User: The target is halocyanin, from Halobacteria, possibly just one domain of it: MERRVFLRAAAPTAAVGLAGCIGSSTPTDYDVGMGAKEFRPETLEVTAGTTVTWLNTNKQGHSVTAYEDALPDGADYFASGGFDSEQAARDDWSDSSGGTMFEGQTFEHTFEVPGEYPYFCIPHERGGMAGTVVVTAETGTASETTTTN

The starting design is a 65-residue minibinder: QYYRDYLRYLFGYDDEFFREFERYIERRHPDKAEFLRQNADNWEEYRRVYNRLLAEFNREEAAAQ

Predicted starting complex, target first:
């Protein structure tokens, strides 16, 4: 299964031209950076249907793990590593550091249900490494106005 | 130990973090603190016990009080 994840995940669109990319990384598009014990931005506001991409921009290992009991009703759980519950994510991290993202790795999730989605980094939870995605049902995107006439 | 240095490299934990963590283990799990001291040669079991304690410690307990 080579769908995508590789042709695009490591070196998406940008600079895929032959010049300039020899031996160096291309820019990776992302919405939330994972820095030294922080998510940047800490709070991200998006509209429902948005796919959010996290990128570890830091040499430390980090994870993205949703606080399950705080998610909106009907929302899909998310955790780096693909776990279906907070306990599964925490258990696997305890067993094998599962869900850890290393520098340059990405994780994506598509948010469909409006609400607040708090999440955290397992190894740095005590240090306060947490963030929130705020998902709105707002519809006033500029493209709708311009094109739908 | 090697495992502390590994975790320091991987997750950026500093000396103060490990001091707090070791105090936590002694206070909340003195039997496991002793187990870890006595089983440093049993790498698989040492790592499992250490990681579970670390995960518990990282989860933050302030809300319990």
């Amino acid at each position: 299964m080579e769908r995508r994840v590789f042709l695009r995940a490591a070196a998406p669109t940008a600079a895929v031209g032959l010049a300039g990319c020899i031996g160096s990384s291309t820019p990776t598009d992302y919405d939330v950076g994972m820095g030294a014990k922080e998510f940047r931005p800490e709070t991200l506001e998006v509209t429902a249907g948005t796919t959010v991409t996290w990128l570890n921009t830091n040499k430390q290992g980090h994870s993205v793990t949703a606080y399950e009991d705080a998610l909106p009703d009907g929302a899909d759980y998310f955790a780096s590593g693909g776990f279906d519950s907070e306990q599964a994510a925490r258990d696997d991290w305890s067993d094998s550091s599962g869900g850890t993202m290393f520098e340059g790795q990405t994780f994506e999730h598509t948010f469909e249900v409006p609400g607040e989605y708090p999440y955290f980094c397992i190894p740095h939870e005590r240090g306060g490494m947490a963030g929130t995605v705020v998902v709105t049902a707002e519809t006033g995107t500029a493209s709708e106005t311009t094109t739908t006439n | 130990q090697y495992y502390r240095d590994y975790l320091r490299y991987l997750f950026g934990y500093d000396d103060e973090f490990f001091r707090e963590f070791e105090r936590y283990i002694e206070r909340r799990h003195p039997d496991k603190a002793e187990f870890l001291r006595q089983n440093a040669d049993n790498w698989e079991e040492y790592r499992r016990v250490y990681n579970r304690l670390l995960a518990e410690f990282n989860r933050e307990e302030a809300a319990a009080q």

How does it sit?

Reply: Every structure and outcome here is computed, with no experimental measurement behind it. In the binder's first helix, Leu10 lies against the target's Gly61 and Phe102, while Phe11 nestles among Gly61, Trp93, Thr100, Pro123 and His124. Binder Tyr13 follows, touching target Pro123. The binder's fourth helix runs along the target's Arg90, Trp93, Ser94 and Asp95 and reaches Arg126.

User: What does F11Y do, in the first helix?

Reply: Computed binding stays about level. Tyrosine keeps most of the ring's packing and hydrogen-bonds to target Trp93 and Thr100, but binder Asn58 loses its backbone bond to target Arg126. The working design, meaning the best so far, keeps Phe11.

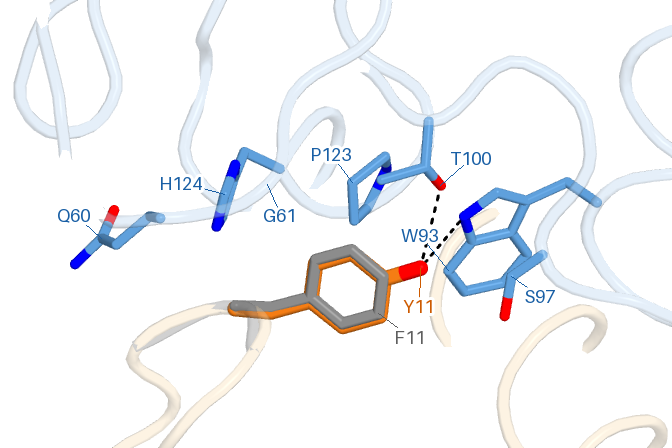
F11Y near target Trp93, Thr100 and His124, with the old side chain gray, the new one orange and target residues blue. Each close-up shows one of several predicted models, with close polar atoms joined by dashes; a bond that most other predictions lack is treated as absent in the text.

User: And R47N with A55R, in the fourth helix?

Reply: The modelled interface deteriorates, and the pair is dropped. Arg47 hydrogen-bonded to the backbone of target Asp95, and Ala55 sat against Trp93. The variant has no reliable placement, so either a lost bond or crowding by the new arginine could be responsible.

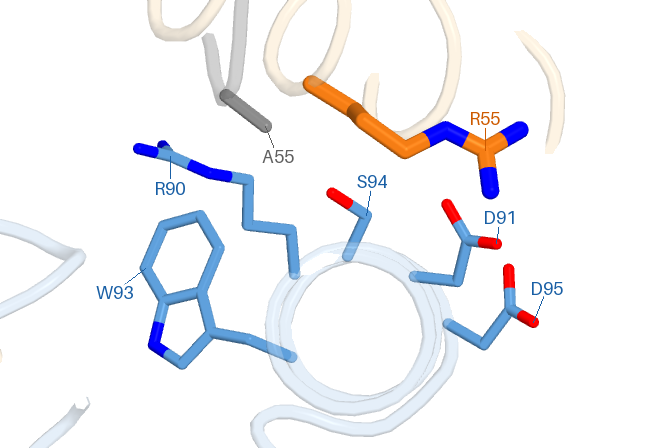
A55R beside target Arg90, Trp93 and Ser94.

User: What about F17L, in the second helix?

Reply: The predicted effect is strongly negative, so Phe17 stays. It only grazes target Arg126, which hardly explains why the leucine design finds no dependable pose. Perhaps the ring supports the binder's own fold.

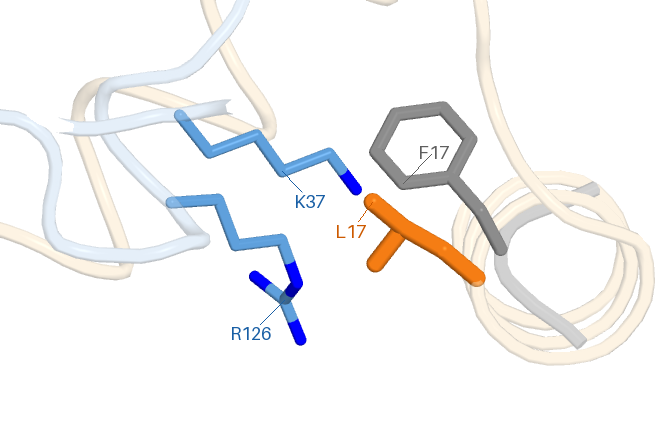
F17L, overlaid on the earlier design's pose, near target Lys37 and Arg126.

User: How does N51Q fare, in the fourth helix?

Reply: Computed binding goes up, and Gln51 joins the working design. Asparagine touched target Ser94 and hydrogen-bonded to its backbone. Glutamine packs against Trp93 and Ser94 and bonds to Ser97 and the Trp93 backbone. Its extra methylene probably brings the amide within reach of these partners.

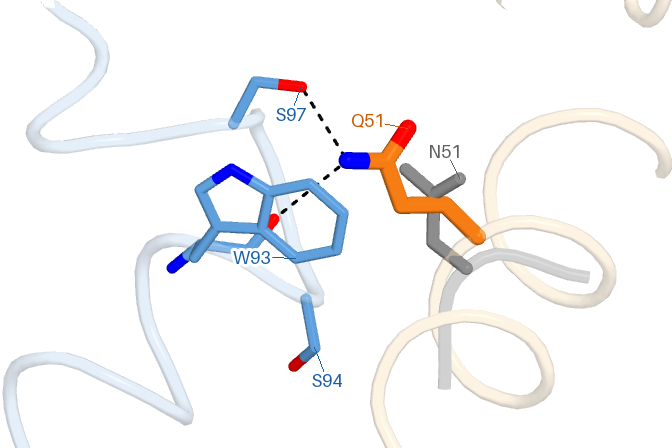
N51Q with target Trp93, Ser94 and Ser97.

User: And a glutamine in the first helix, F11Q?

Reply: That replacement is computed to be unfavorable and is not kept. Glutamine adds a hydrogen bond to target His124 but gives up the ring's packing against Trp93 and Thr100. Despite small gains elsewhere, a slim polar chain seems a poor substitute in this pocket.

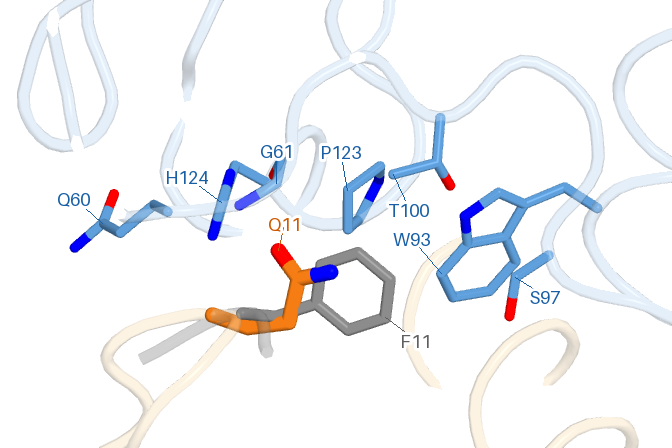
F11Q among target Trp93, Thr100, Pro123 and His124.

User: What happens with Q51I?

Reply: The modelled interface deteriorates sharply, so Gln51 remains. Isoleucine touches only target Ser94 and has no polar group to bond with Trp93 or Ser97. Binder Ala55 also loses contact with Ser94.

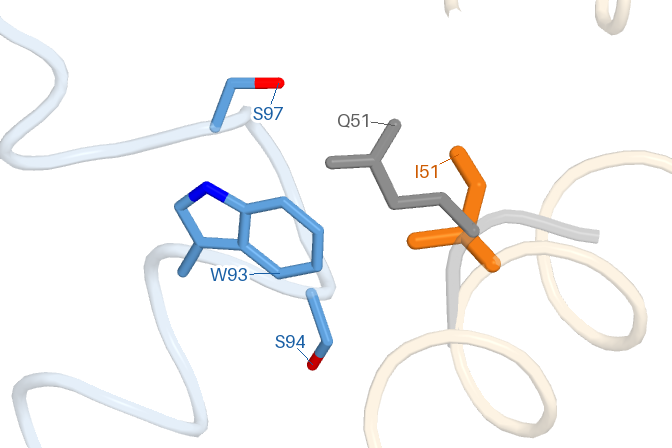
Q51I facing target Trp93, Ser94 and Ser97.

User: How about Q51V together with R59F?

Reply: Computed binding goes down steeply, and neither is retained. The model cannot place this design with confidence. Valine lacks glutamine's amide, a plausible cause given the isoleucine result, but Arg59, which lay against target Arg90, changes too, so the blame cannot be divided.

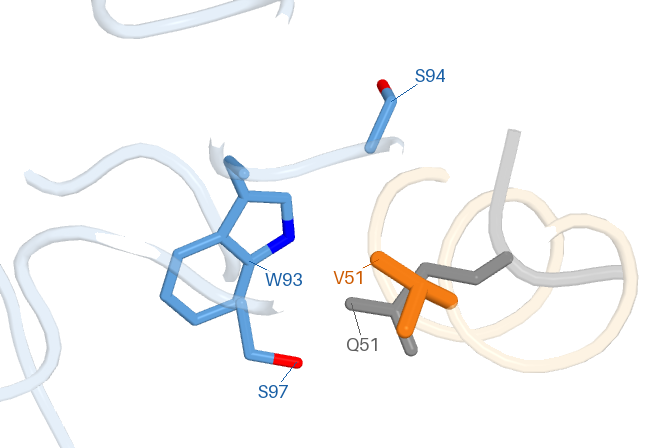
Q51V near target Trp93, Ser94 and Ser97.

User: What does L54V do, also in the fourth helix?

Reply: Its predicted effect is positive, and Val54 is carried forward. Both side chains rest against target Trp93. Elsewhere, binder Gly12 gains a backbone bond to target Lys37 and binder Asn58 packs against Arg126, while Phe57 loses its backbone bond to that arginine. The smaller residue may let the binder settle differently.

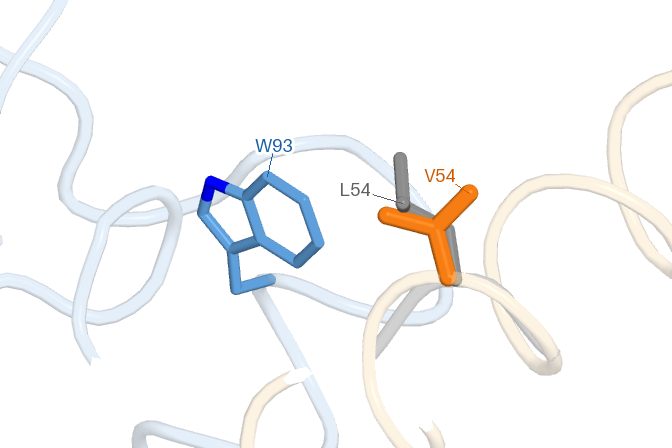
L54V against target Trp93.

User: And E61I, in the binder's tail?

Reply: Computed binding goes down, leaving Glu61 in place. Both residues touch target Arg126, so the contacts offer no explanation, though losing a negative charge near an arginine could matter.

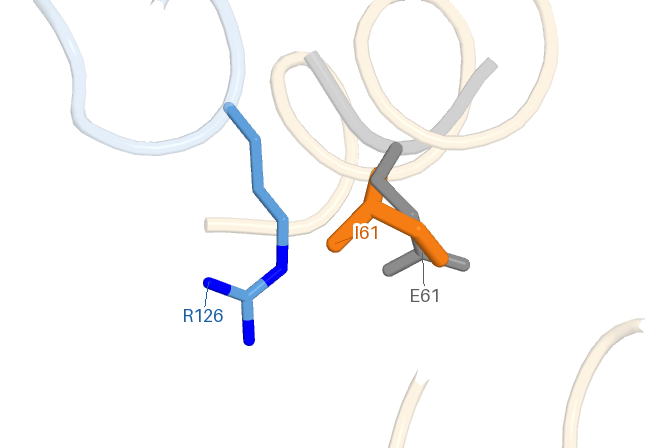
E61I beside target Arg126.

User: What about F11T?

Reply: It is computed to be highly unfavorable, and Phe11 stays. No trustworthy pose emerges. Threonine is probably too short to span the space that the ring fills between target Gly61, Trp93, Thr100 and Pro123.

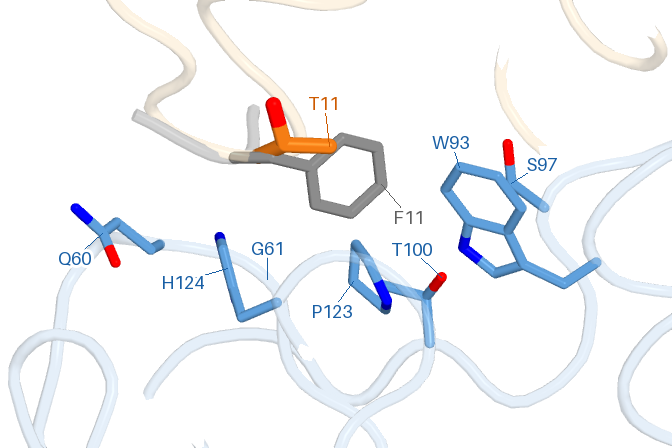
F11T among target Gly61, Trp93, Thr100 and Pro123.

User: How does N58V fare, late in the fourth helix?

Reply: The modelled interface improves, and the working design takes Val58. Asparagine hydrogen-bonded to the backbone of target Pro123 and packed against Arg126. Valine instead makes a backbone-to-backbone bond with Arg126. The amide appears dispensable, though these contacts don't fully explain the gain.

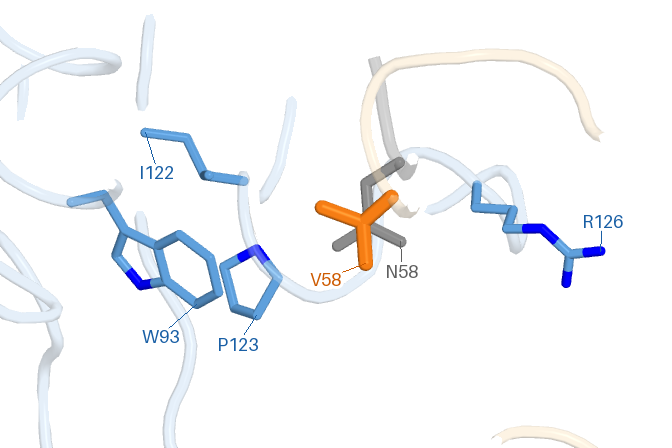
N58V near target Ile122, Pro123 and Arg126.

User: And its neighbor, F57W?

Reply: The predicted effect is roughly neutral, so Phe57 is kept. Either ring packs against target Arg126. Tryptophan adds a backbone hydrogen bond there, but binder Glu20 loses its salt bridge to the same arginine, and the changes may cancel.

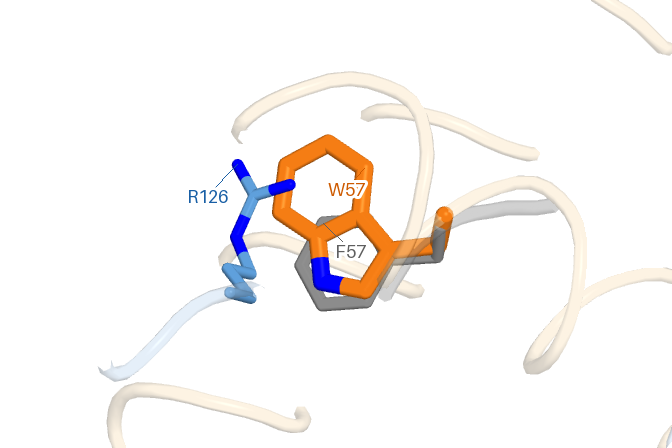
F57W alongside target Arg126.

User: What comes of R52K with R59L, both in the fourth helix?

Reply: Computed binding goes down sharply, and both arginines stay. Arg52 formed a salt bridge with target Asp95, while Arg59 packed against target Arg90 despite their like charges. The variant's placement is too uncertain to show new contacts, and neither replacement can be singled out.

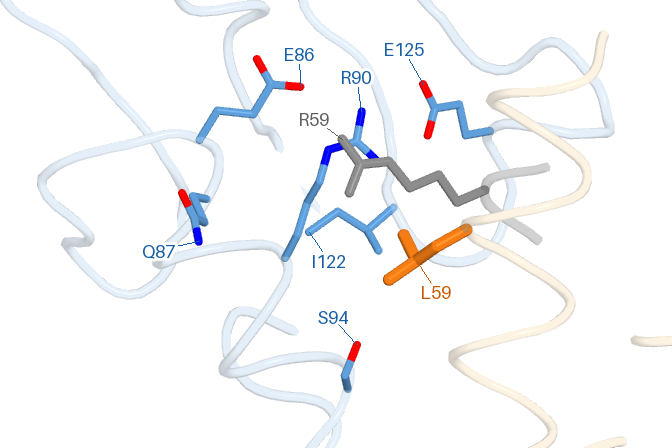
R59L near target Glu86, Arg90 and Glu125.

User: What if leucine returns, with V54L?

Reply: The modelled interface deteriorates, so Val54 holds. Leucine still touches target Trp93, and binder Val58 gains contact with Pro123, but the salt bridge from binder Glu20 to target Arg126 disappears. The extra bulk may shift the binder.

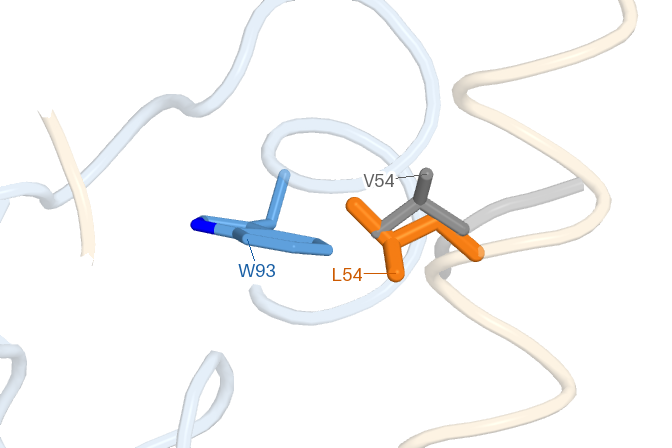
V54L next to target Trp93.

User: And V54L combined with Y3F, in the first helix?

Reply: The pair is computed to be unfavorable and is set aside. Neither residue at binder position 3 touches the target consistently. Leucine again meets target Trp93, while binder Phe11 loses contact with Thr100. V54L alone was already a setback, so Y3F's role is unclear.

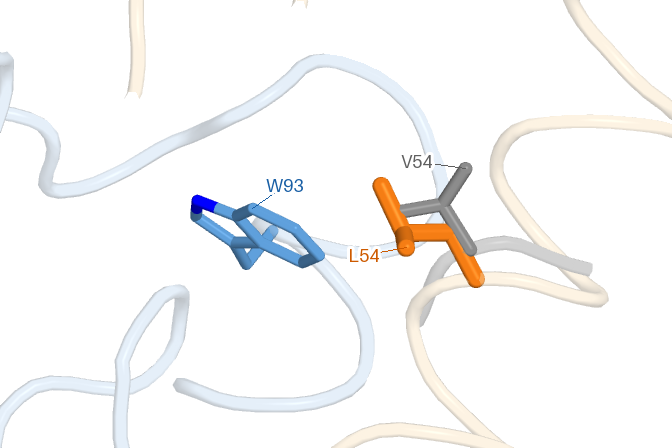
V54L, from the paired replacement, with target Trp93.

User: What do L10R and E61P do together?

Reply: Computed binding goes up, and both enter the working design. Arg10 keeps leucine's backbone bond to target Gly61 and its packing against Phe102, probably through its long aliphatic stem. Binder Glu61 had no consistent contact by this stage, whereas Pro61 and neighboring Glu60 now make backbone bonds to target Arg126. Binder Val58 also packs against Pro123. Proline may steady the tail, but neither replacement can claim the credit alone.

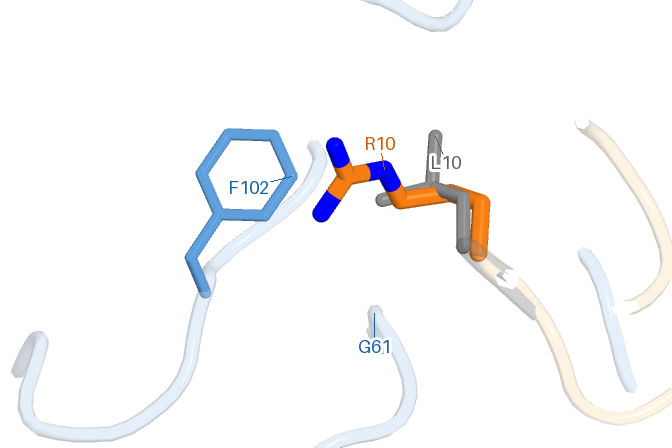
L10R with target Gly61 and Phe102.

User: Which design is best overall?

Reply: This last one, carrying L10R, N51Q, L54V, N58V and E61P. Its modelled interface is confidently placed and greatly improved over the start: QYYRDYLRYRFGYDDEFFREFERYIERRHPDKAEFLRQNADNWEEYRRVYQRLVAEFVREPAAAQ

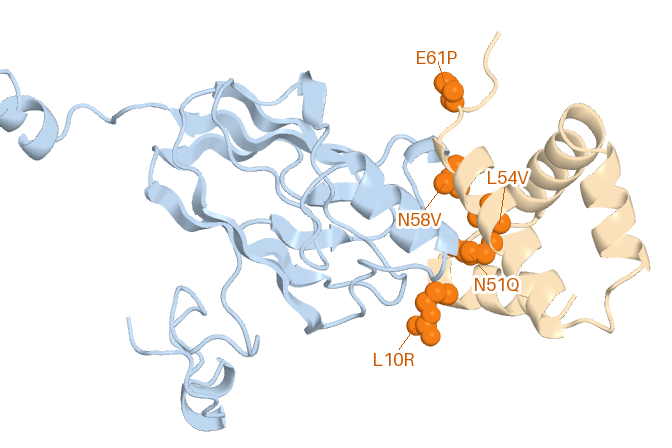
The whole final complex, with the target pale blue, the binder pale orange and side chains that differ from the start as orange spheres.

User: So what does this target want from a binder?

Reply: The predictions favor an aromatic ring at binder position 11, in the pocket formed by target Gly61, Trp93, Thr100 and Pro123. Along the target's Trp93 helix, they favor glutamine at binder position 51, long and polar enough to reach Ser97 and the Trp93 backbone, and compact valine at 54. Around target Arg126, they favor an aromatic residue at 57, valine at 58 and backbone bonds from the tail, with binder Glu20 supplying a salt bridge. Arg10 and Pro61 are supported as a pair.

The predictions argue against glutamine or threonine at 11, isoleucine at 51 or 61, and leucine at 54 or 17, even though Phe17 scarcely meets the target. Binder Arg47, Arg52, Ala55 and Arg59 are safest left alone, although they were only changed in pairs and their individual importance is unresolved.